The target is 40S ribosomal protein S12 from Naegleria: MSNVEAVEQLVQEPKEELNLNTAIKRVLKTASANRAVARGLREVCRTLAKDKAQLCVLADDCDKDQYKKLIKAFCAFKKVDLLEVPSKRQLGEWVGLAKYDKQMRTRRVQKCAVAVITDLSGFGEDQEDALNFVLKHLGKSE

The starting design is a 79-residue minibinder: DEEKEKKKFKEYFKYFYEFFVEAIKDYEDNEEIREVKREFNKVKDLFEKYIEDLKIPKYLLKESADLIVELLDIIDELQ

The two are predicted to dock like this:
Amino acid sequence: MSNVEAVEQLVQEPKEELNLNTAIKRVLKTASANRAVARGLREVCRTLAKDKAQLCVLADDCDKDQYKKLIKAFCAFKKVDLLEVPSKRQLGEWVGLAKYDKQMRTRRVQKCAVAVITDLSGFGEDQEDALNFVLKHLGKSE
Amino acid sequence: DEEKEKKKFKEYFKYFYEFFVEAIKDYEDNEEIREVKREFNKVKDLFEKYIEDLKIPKYLLKESADLIVELLDIIDELQ
Repeated sequence: MSNVEAVEQLVQEPKEELNLNTAIKRVLKTASANRAVARGLREVCRTLAKDKAQLCVLADDCDKDQYKKLIKAFCAFKKVDLLEVPSKRQLGEWVGLAKYDKQMRTRRVQKCAVAVITDLSGFGEDQEDALNFVLKHLGKSE
Repeated sequence: DEEKEKKKFKEYFKYFYEFFVEAIKDYEDNEEIREVKREFNKVKDLFEKYIEDLKIPKYLLKESADLIVELLDIIDELQ
């Protein structure tokens, strides 16, 4: 019974190879489903000031260097870990700012330059490997 | 340790200052811009007052974050 349920779960969620990018994607999607993500520079700055940020994610293709420098310095001061992802489009999609058509193709993505995760406690066993991969990359799992 | 905290605080203030100056330099003064500049100068003076203190007030970080949000709102309306 338990082996069949494990196989069915694996089939229902096609398994990508686990690397830093796929781990960040899974962590962000899980946190967004748990309603534990603040999106955009305004919400991120408020969350950092209130000491509620646990992980910050910044889009590498943000062309406003002042925004990137400010966020990096804010996170360093608040001791909040910072990860970079390739693009604002990917970050927007991964934090739940995408609309999909009936064939589950992306219809529209609201770009997102920066996001923070406010709560990492809602991860089930299926997503724990992605979270641990990210934390190991940040030097936290030792 | 306290020396690392002060260094990080100084870096945050540096980039907060640079962010504000760069963001506003291309906008002509109107009443909203002048008010935001006055608020920025008050926050800047508070940073400079507390830069050497061992304990930095939490309200100062909140005020700097609120000012960033206010500036972004004004810029969005001007565009």

The site is mostly helical. The target offers a nonpolar patch of Leu41, Cys45, Tyr67, Leu70, Ala73, Phe74 and Phe77, bordered by positive residues such as Arg42, Arg46 and Lys79. The binder covers it with helices 1 and 3. All structures and binding outcomes here are computed, and none has been measured. Each round tests a swap in the binder against the reference, the best design so far.

Problem: In helix 3, binder Ile68 rests against the target's Cys45 and Leu70. What does Ile68Val do?

Solution: The swap is predicted to be tolerated, with no real gain, so the reference stays. Valine keeps Leu70 but no longer reaches Cys45, a contact that seems dispensable here.

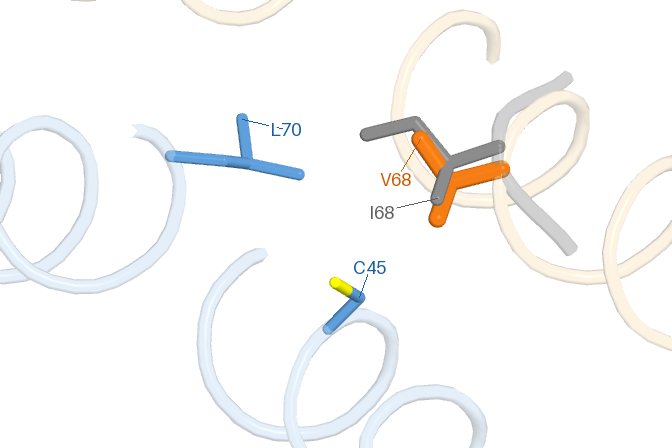
Ile68Val beside target Cys45 and Leu70, with the old side chain in gray, the new one in orange and target residues in blue. Here and below, any dashes link polar atoms that lie close in one sampled model; the discussion ignores those that don't recur across predictions.

Problem: Binder Leu72, also in helix 3, lies against the target's Leu41 and Arg42. How does Leu72Gly fare?

Solution: Predicted affinity falls, and the variant cannot be placed on the target with confidence. Removing the side chain probably costs both nonpolar packing and helix stability.

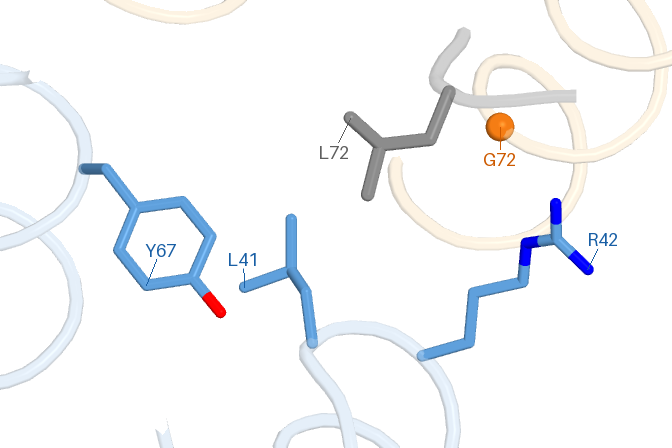
Leu72Gly with target Leu41, Arg42 and Tyr67.

Problem: What if Leu72Arg puts a long, charged side chain against the same target residues?

Solution: The calculation strongly disfavors it, and the binding geometry is again uncertain. A positive charge is plausibly a poor neighbor for both the target's greasy Leu41 and its positive Arg42.

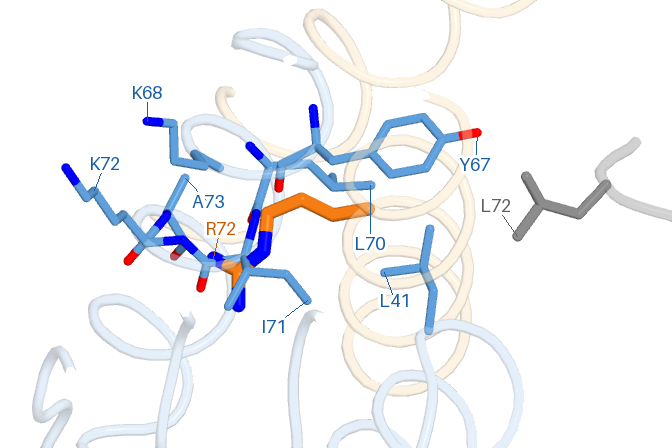
Leu72Arg, overlaid on the reference pose, near target residues including Leu41, Tyr67 and Leu70.

Problem: In helix 1, binder Lys8 leans on the target's Phe77. Does Lys8Arg make a difference?

Solution: It is predicted to strengthen binding and becomes the reference. Arginine keeps Phe77 and adds the target's Ala76. Its broad, flat tip may cover this surface well enough to offset the nearby positive charge of target Lys79.

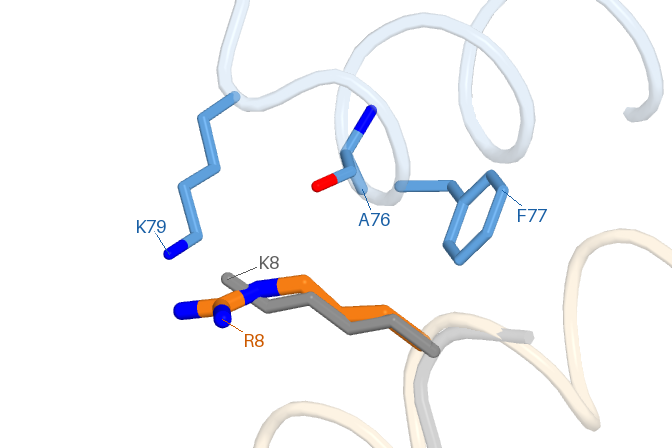
Lys8Arg with target Ala76, Phe77 and Lys79.

Problem: Binder Tyr12, in helix 1, touches the target's Leu70, Ala73 and Phe74. What happens with Tyr12Leu?

Solution: The swap is predicted to weaken binding. Leucine holds Ala73 and Phe74 but trades Leu70 for Phe77. Other contacts shuffle: binder Phe16 picks up target Leu70, while binder Glu5 loses its salt bridge to target Lys79. Tyrosine's shape may seat the helix better.

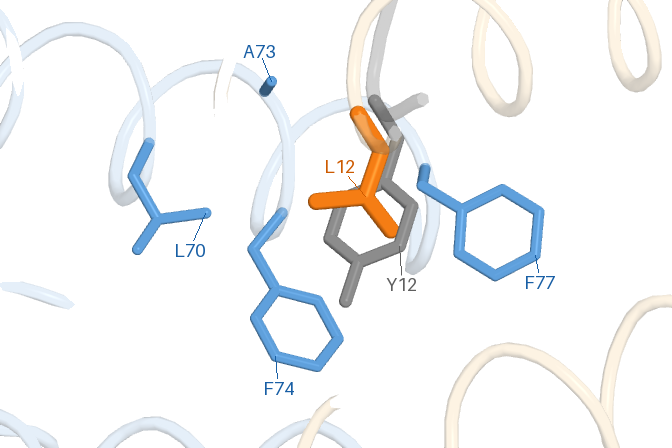
Tyr12Leu with target Leu70, Ala73, Phe74 and Phe77.

Problem: How does a larger ring, Tyr12Trp, do on that same patch?

Solution: Predicted affinity falls sharply. Tryptophan also trades target Leu70 for Phe77. In helix 3, binder Val69 shifts from target Arg42 to Cys45, and binder Asp73 gains a salt bridge to target Arg46. The bulkier ring may nudge the binder out of its preferred fit.

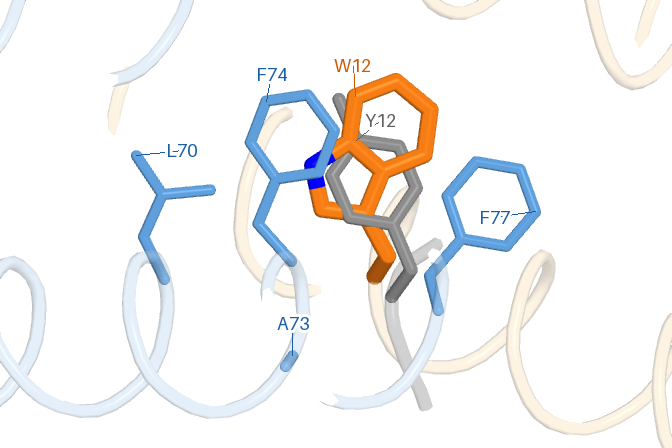
Tyr12Trp with target Leu70, Ala73, Phe74 and Phe77.

Problem: Binder Leu61, in helix 3, contacts the target's Phe77. What comes of moving its branch point with Leu61Ile?

Solution: Predicted affinity rises substantially, and the swap joins Arg8 in the reference. Isoleucine keeps Phe77 and also meets the target's Ala49 and Phe74. Farther along, binder Leu72 gains a backbone hydrogen bond to target Arg42. A snugger nonpolar fit seems to settle the whole helix.

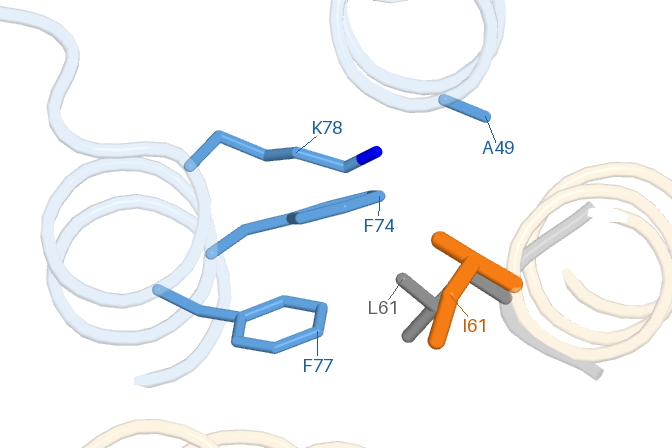
Leu61Ile with target Ala49, Phe74, Phe77 and Lys78.

Problem: One turn away, binder Ala65 nestles against the target's Cys45 and Phe74. What is the effect of Ala65Gly?

Solution: It is predicted to be very damaging. Glycine only grazes target Ala49 and Phe74, and binder Ile61 loses its hold on both. Alanine's methyl group probably fills a small gap while steadying the helix.

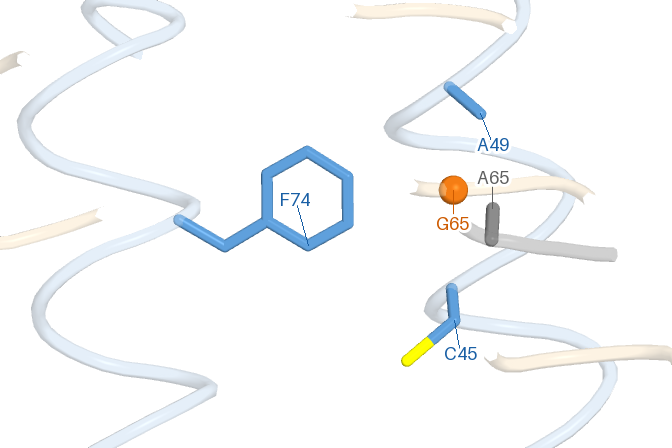
Ala65Gly with target Cys45, Ala49 and Phe74.

Problem: In the current reference, binder Tyr12 meets the target's Leu70, Phe74 and Phe77. How does Tyr12Ile compare?

Solution: The calculation heavily disfavors it and yields no reliable pose. As with leucine and tryptophan, a nonpolar side chain is apparently not enough without tyrosine's shape.

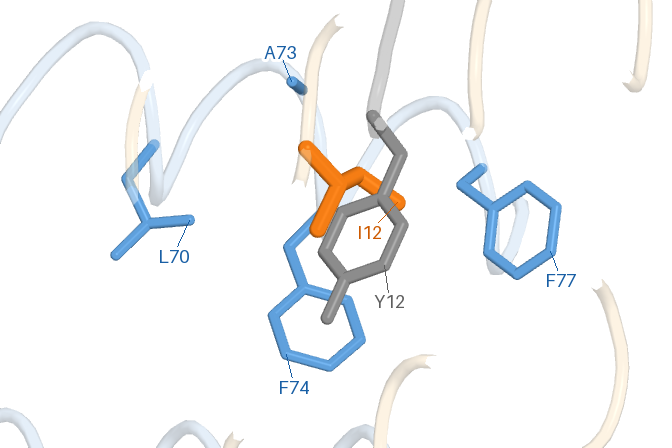
Tyr12Ile with target Leu70, Ala73, Phe74 and Phe77.

Problem: Binder Tyr15, in helix 1, lies across the target's Lys69 and Ala73. What does the negative charge of Tyr15Asp bring?

Solution: Predicted affinity drops steeply, and the binder's placement becomes doubtful. Although aspartate could in principle pair with lysine, it is probably too short and polar to replace the ring's packing.

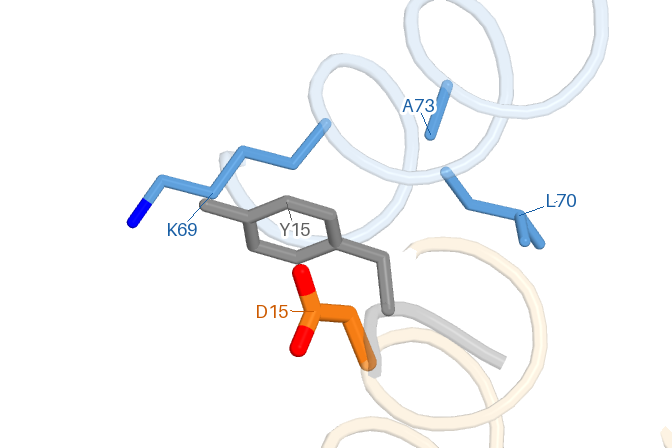
Tyr15Asp, overlaid on the reference pose, with target Lys69, Leu70 and Ala73.

Problem: In helix 3, binder Asp76 forms a salt bridge with the target's Arg42. What follows from Asp76His?

Solution: The calculation disfavors it. Histidine finds no lasting partner on the target. Binder Leu72 also loses its hydrogen bond to target Arg42, and binder Ile61 leaves target Ala49. Aspartate may hold the arginine in a position that suits the rest of the helix.

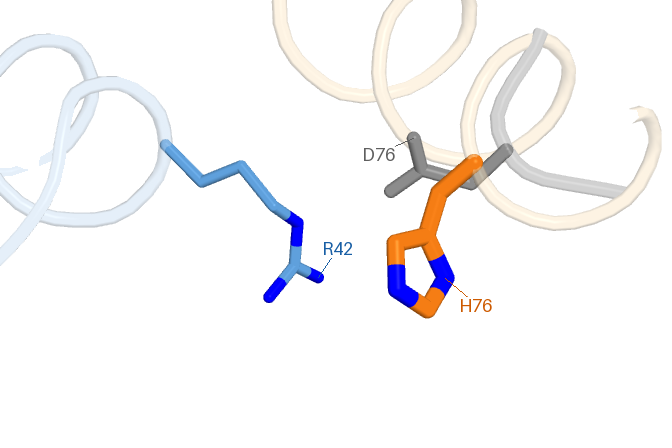
Asp76His with target Arg42.

Problem: Binder Glu18, in helix 1, has no consistent contact with the target. Does Glu18Gly matter?

Solution: It is predicted to weaken binding. Glycine merely brushes the target's Gln66, so contacts do not explain the result. A more flexible helix is one possibility.

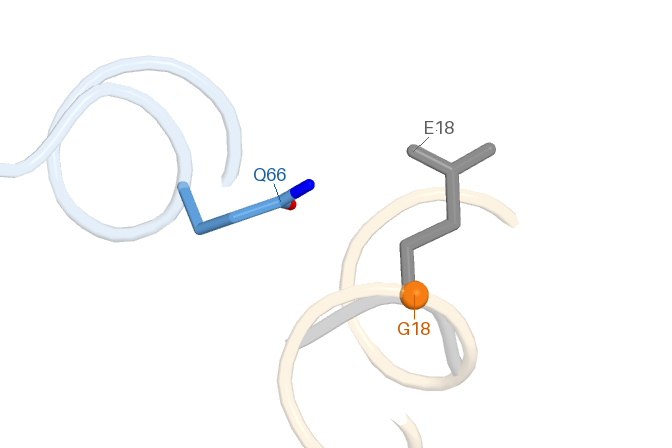
Glu18Gly with target Gln66.

Problem: Binder Leu72 now touches the target's Leu41, Arg42 and Tyr67, and its backbone hydrogen-bonds to Arg42. What does Leu72Ile do?

Solution: Predicted affinity falls a long way. Isoleucine retains only Leu41, and binder Asp76 loses its salt bridge to target Arg42. Branching close to the backbone, useful at position 61, apparently fits poorly here.

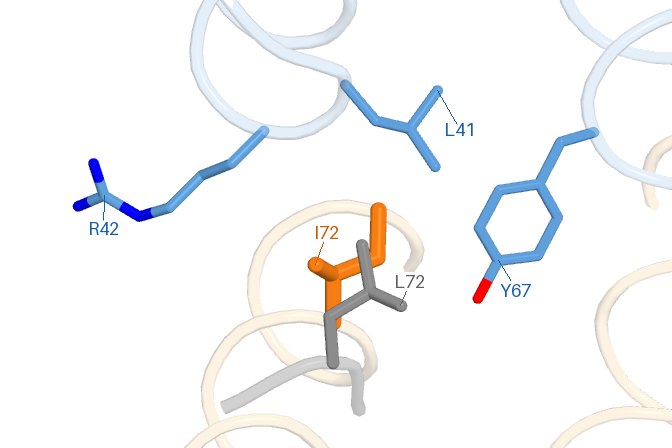
Leu72Ile with target Leu41, Arg42 and Tyr67.

Problem: Next door, binder Asp73 also makes a salt bridge to the target's Arg42. How does Asp73Pro fare?

Solution: The swap is predicted to be highly damaging. Proline hardly reaches Arg42, which also loses its links to the binder's Leu72 backbone and Asp76. Lost charge and a distorted helix may both contribute.

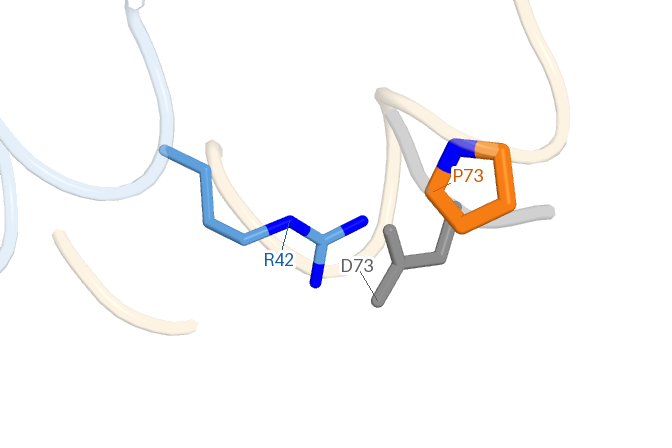
Asp73Pro with target Arg42.

Problem: With Ile61 in place and binder Tyr12 against the target's Leu70, Phe74 and Phe77, does Tyr12Trp behave differently?

Solution: Once more, the calculation strongly disfavors it. Tryptophan touches target Ala73, Phe74 and Phe77 but misses Leu70. No other contacts change this time, which points to local fit as the likely cause.

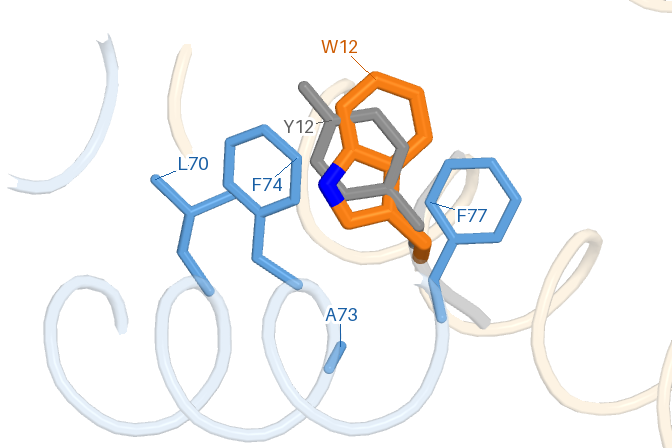
Tyr12Trp in the Ile61 design, with target Leu70, Ala73, Phe74 and Phe77.

Problem: Binder Glu11, in helix 1, only skims the target's Ala73. What does reversing its charge with Glu11Arg do?

Solution: It is predicted to be tolerated but brings no advantage, so it is not kept. Arginine touches Ala73 just as lightly, suggesting that charge matters little at this edge position.

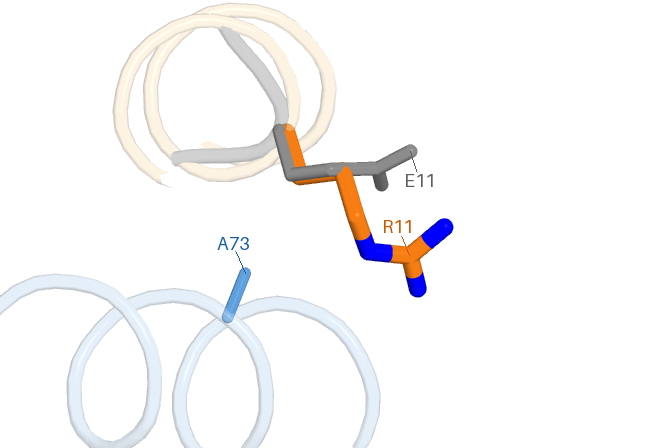
Glu11Arg with target Ala73.

Problem: What happens when Leu72Phe sets a ring where the binder's leucine meets target Leu41, Arg42 and Tyr67?

Solution: It is predicted to weaken binding greatly. Phenylalanine keeps Leu41 and Tyr67 but loses both the packing and the hydrogen bond with Arg42. Binder Tyr15 gains target Leu70, while binder Asp76 loses its salt bridge. As with isoleucine, the altered shape seems to disturb the arrangement around target Arg42.

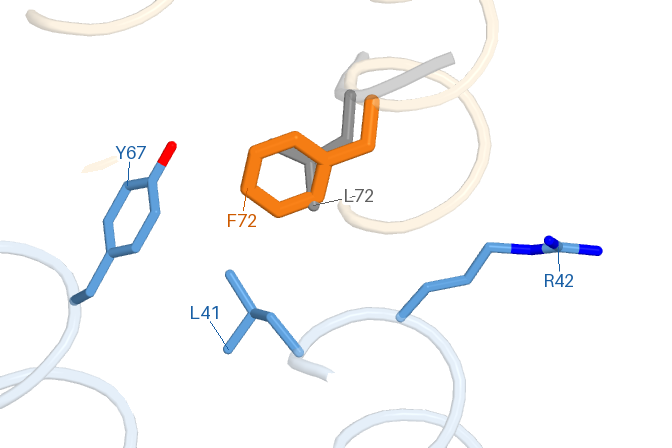
Leu72Phe with target Leu41, Arg42 and Tyr67.

Problem: Asp76Glu lengthens a binder side chain that pairs with the target's Arg42, keeping its charge. What is the result?

Solution: Predicted affinity falls. The salt bridge survives, but as with histidine, binder Leu72 loses its hydrogen bond to target Arg42 and binder Ile61 slips off target Ala49. Length therefore appears to matter along with charge.

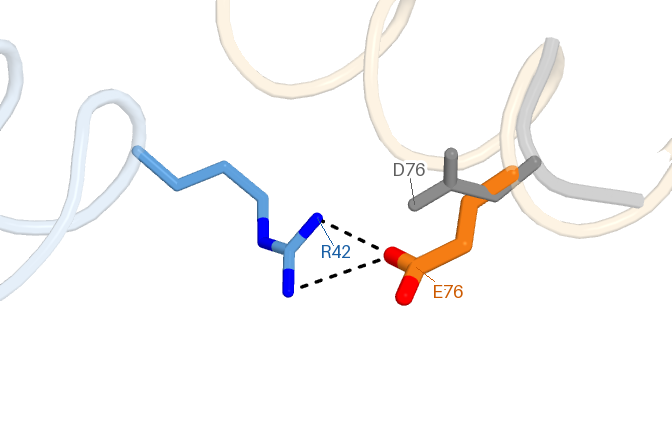
Asp76Glu with target Arg42.

Problem: Binder Phe19, in helix 1, sits against the target's Gln66, Tyr67 and Leu70. What does Phe19Ala do?

Solution: The calculation disfavors it by a wide margin. Alanine still touches Tyr67 and Leu70 but loses Gln66, and binder Ile61 leaves target Ala49. Binder Tyr15 gains target Leu70 and binder Glu22 pairs with target Lys64, but these probably cannot replace the surface the ring buried.

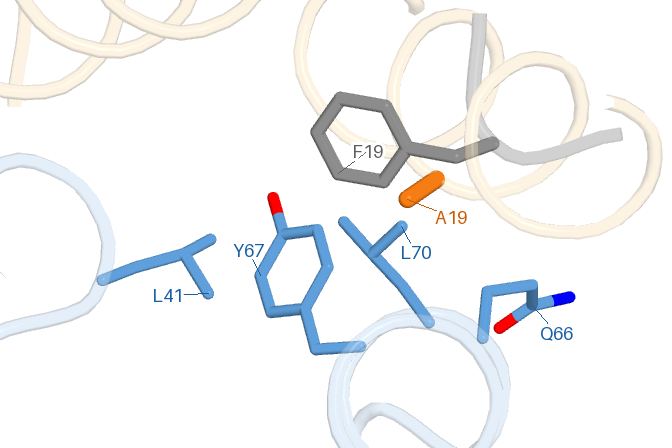
Phe19Ala with target Leu41, Gln66, Tyr67 and Leu70.

The best design overall carries Lys8Arg/Leu61Ile. It is strongly favored over the start by the calculation, and its interface is predicted with confidence.

Its sequence is: DEEKEKKRFKEYFKYFYEFFVEAIKDYEDNEEIREVKREFNKVKDLFEKYIEDLKIPKYLIKESADLIVELLDIIDELQ

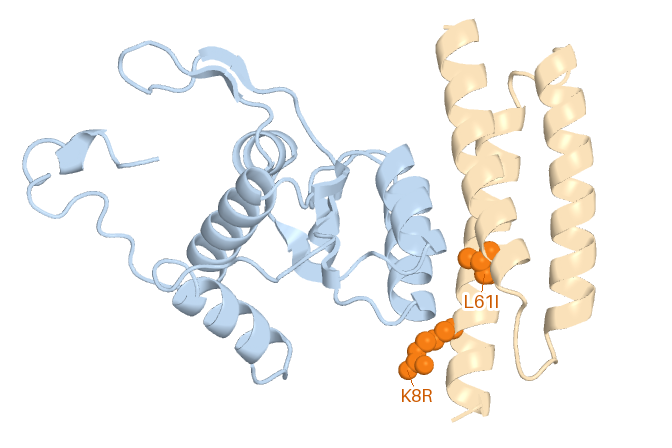
The final complex, with the target in pale blue, the binder in pale orange and the changed side chains as orange spheres.

The predictions favor a binder that matches this target's nonpolar patch closely in shape. In helix 1, that means tyrosine at 12 over target Leu70, Phe74 and Phe77, aromatic rings at 15 and 19, and arginine at 8 beside target Ala76 and Phe77. In helix 3, it means isoleucine at 61 against target Ala49, Phe74 and Phe77, alanine at 65, and leucine at 72 against target Leu41, Arg42 and Tyr67. Aspartates at 73 and 76 complete the hold on target Arg42.

Binder positions 11 and 68 appear to allow some freedom. The predictions argue against glycine or proline in these helices, trimming the aromatic rings, reshaping positions 12 and 72, and even lengthening the acid at 76.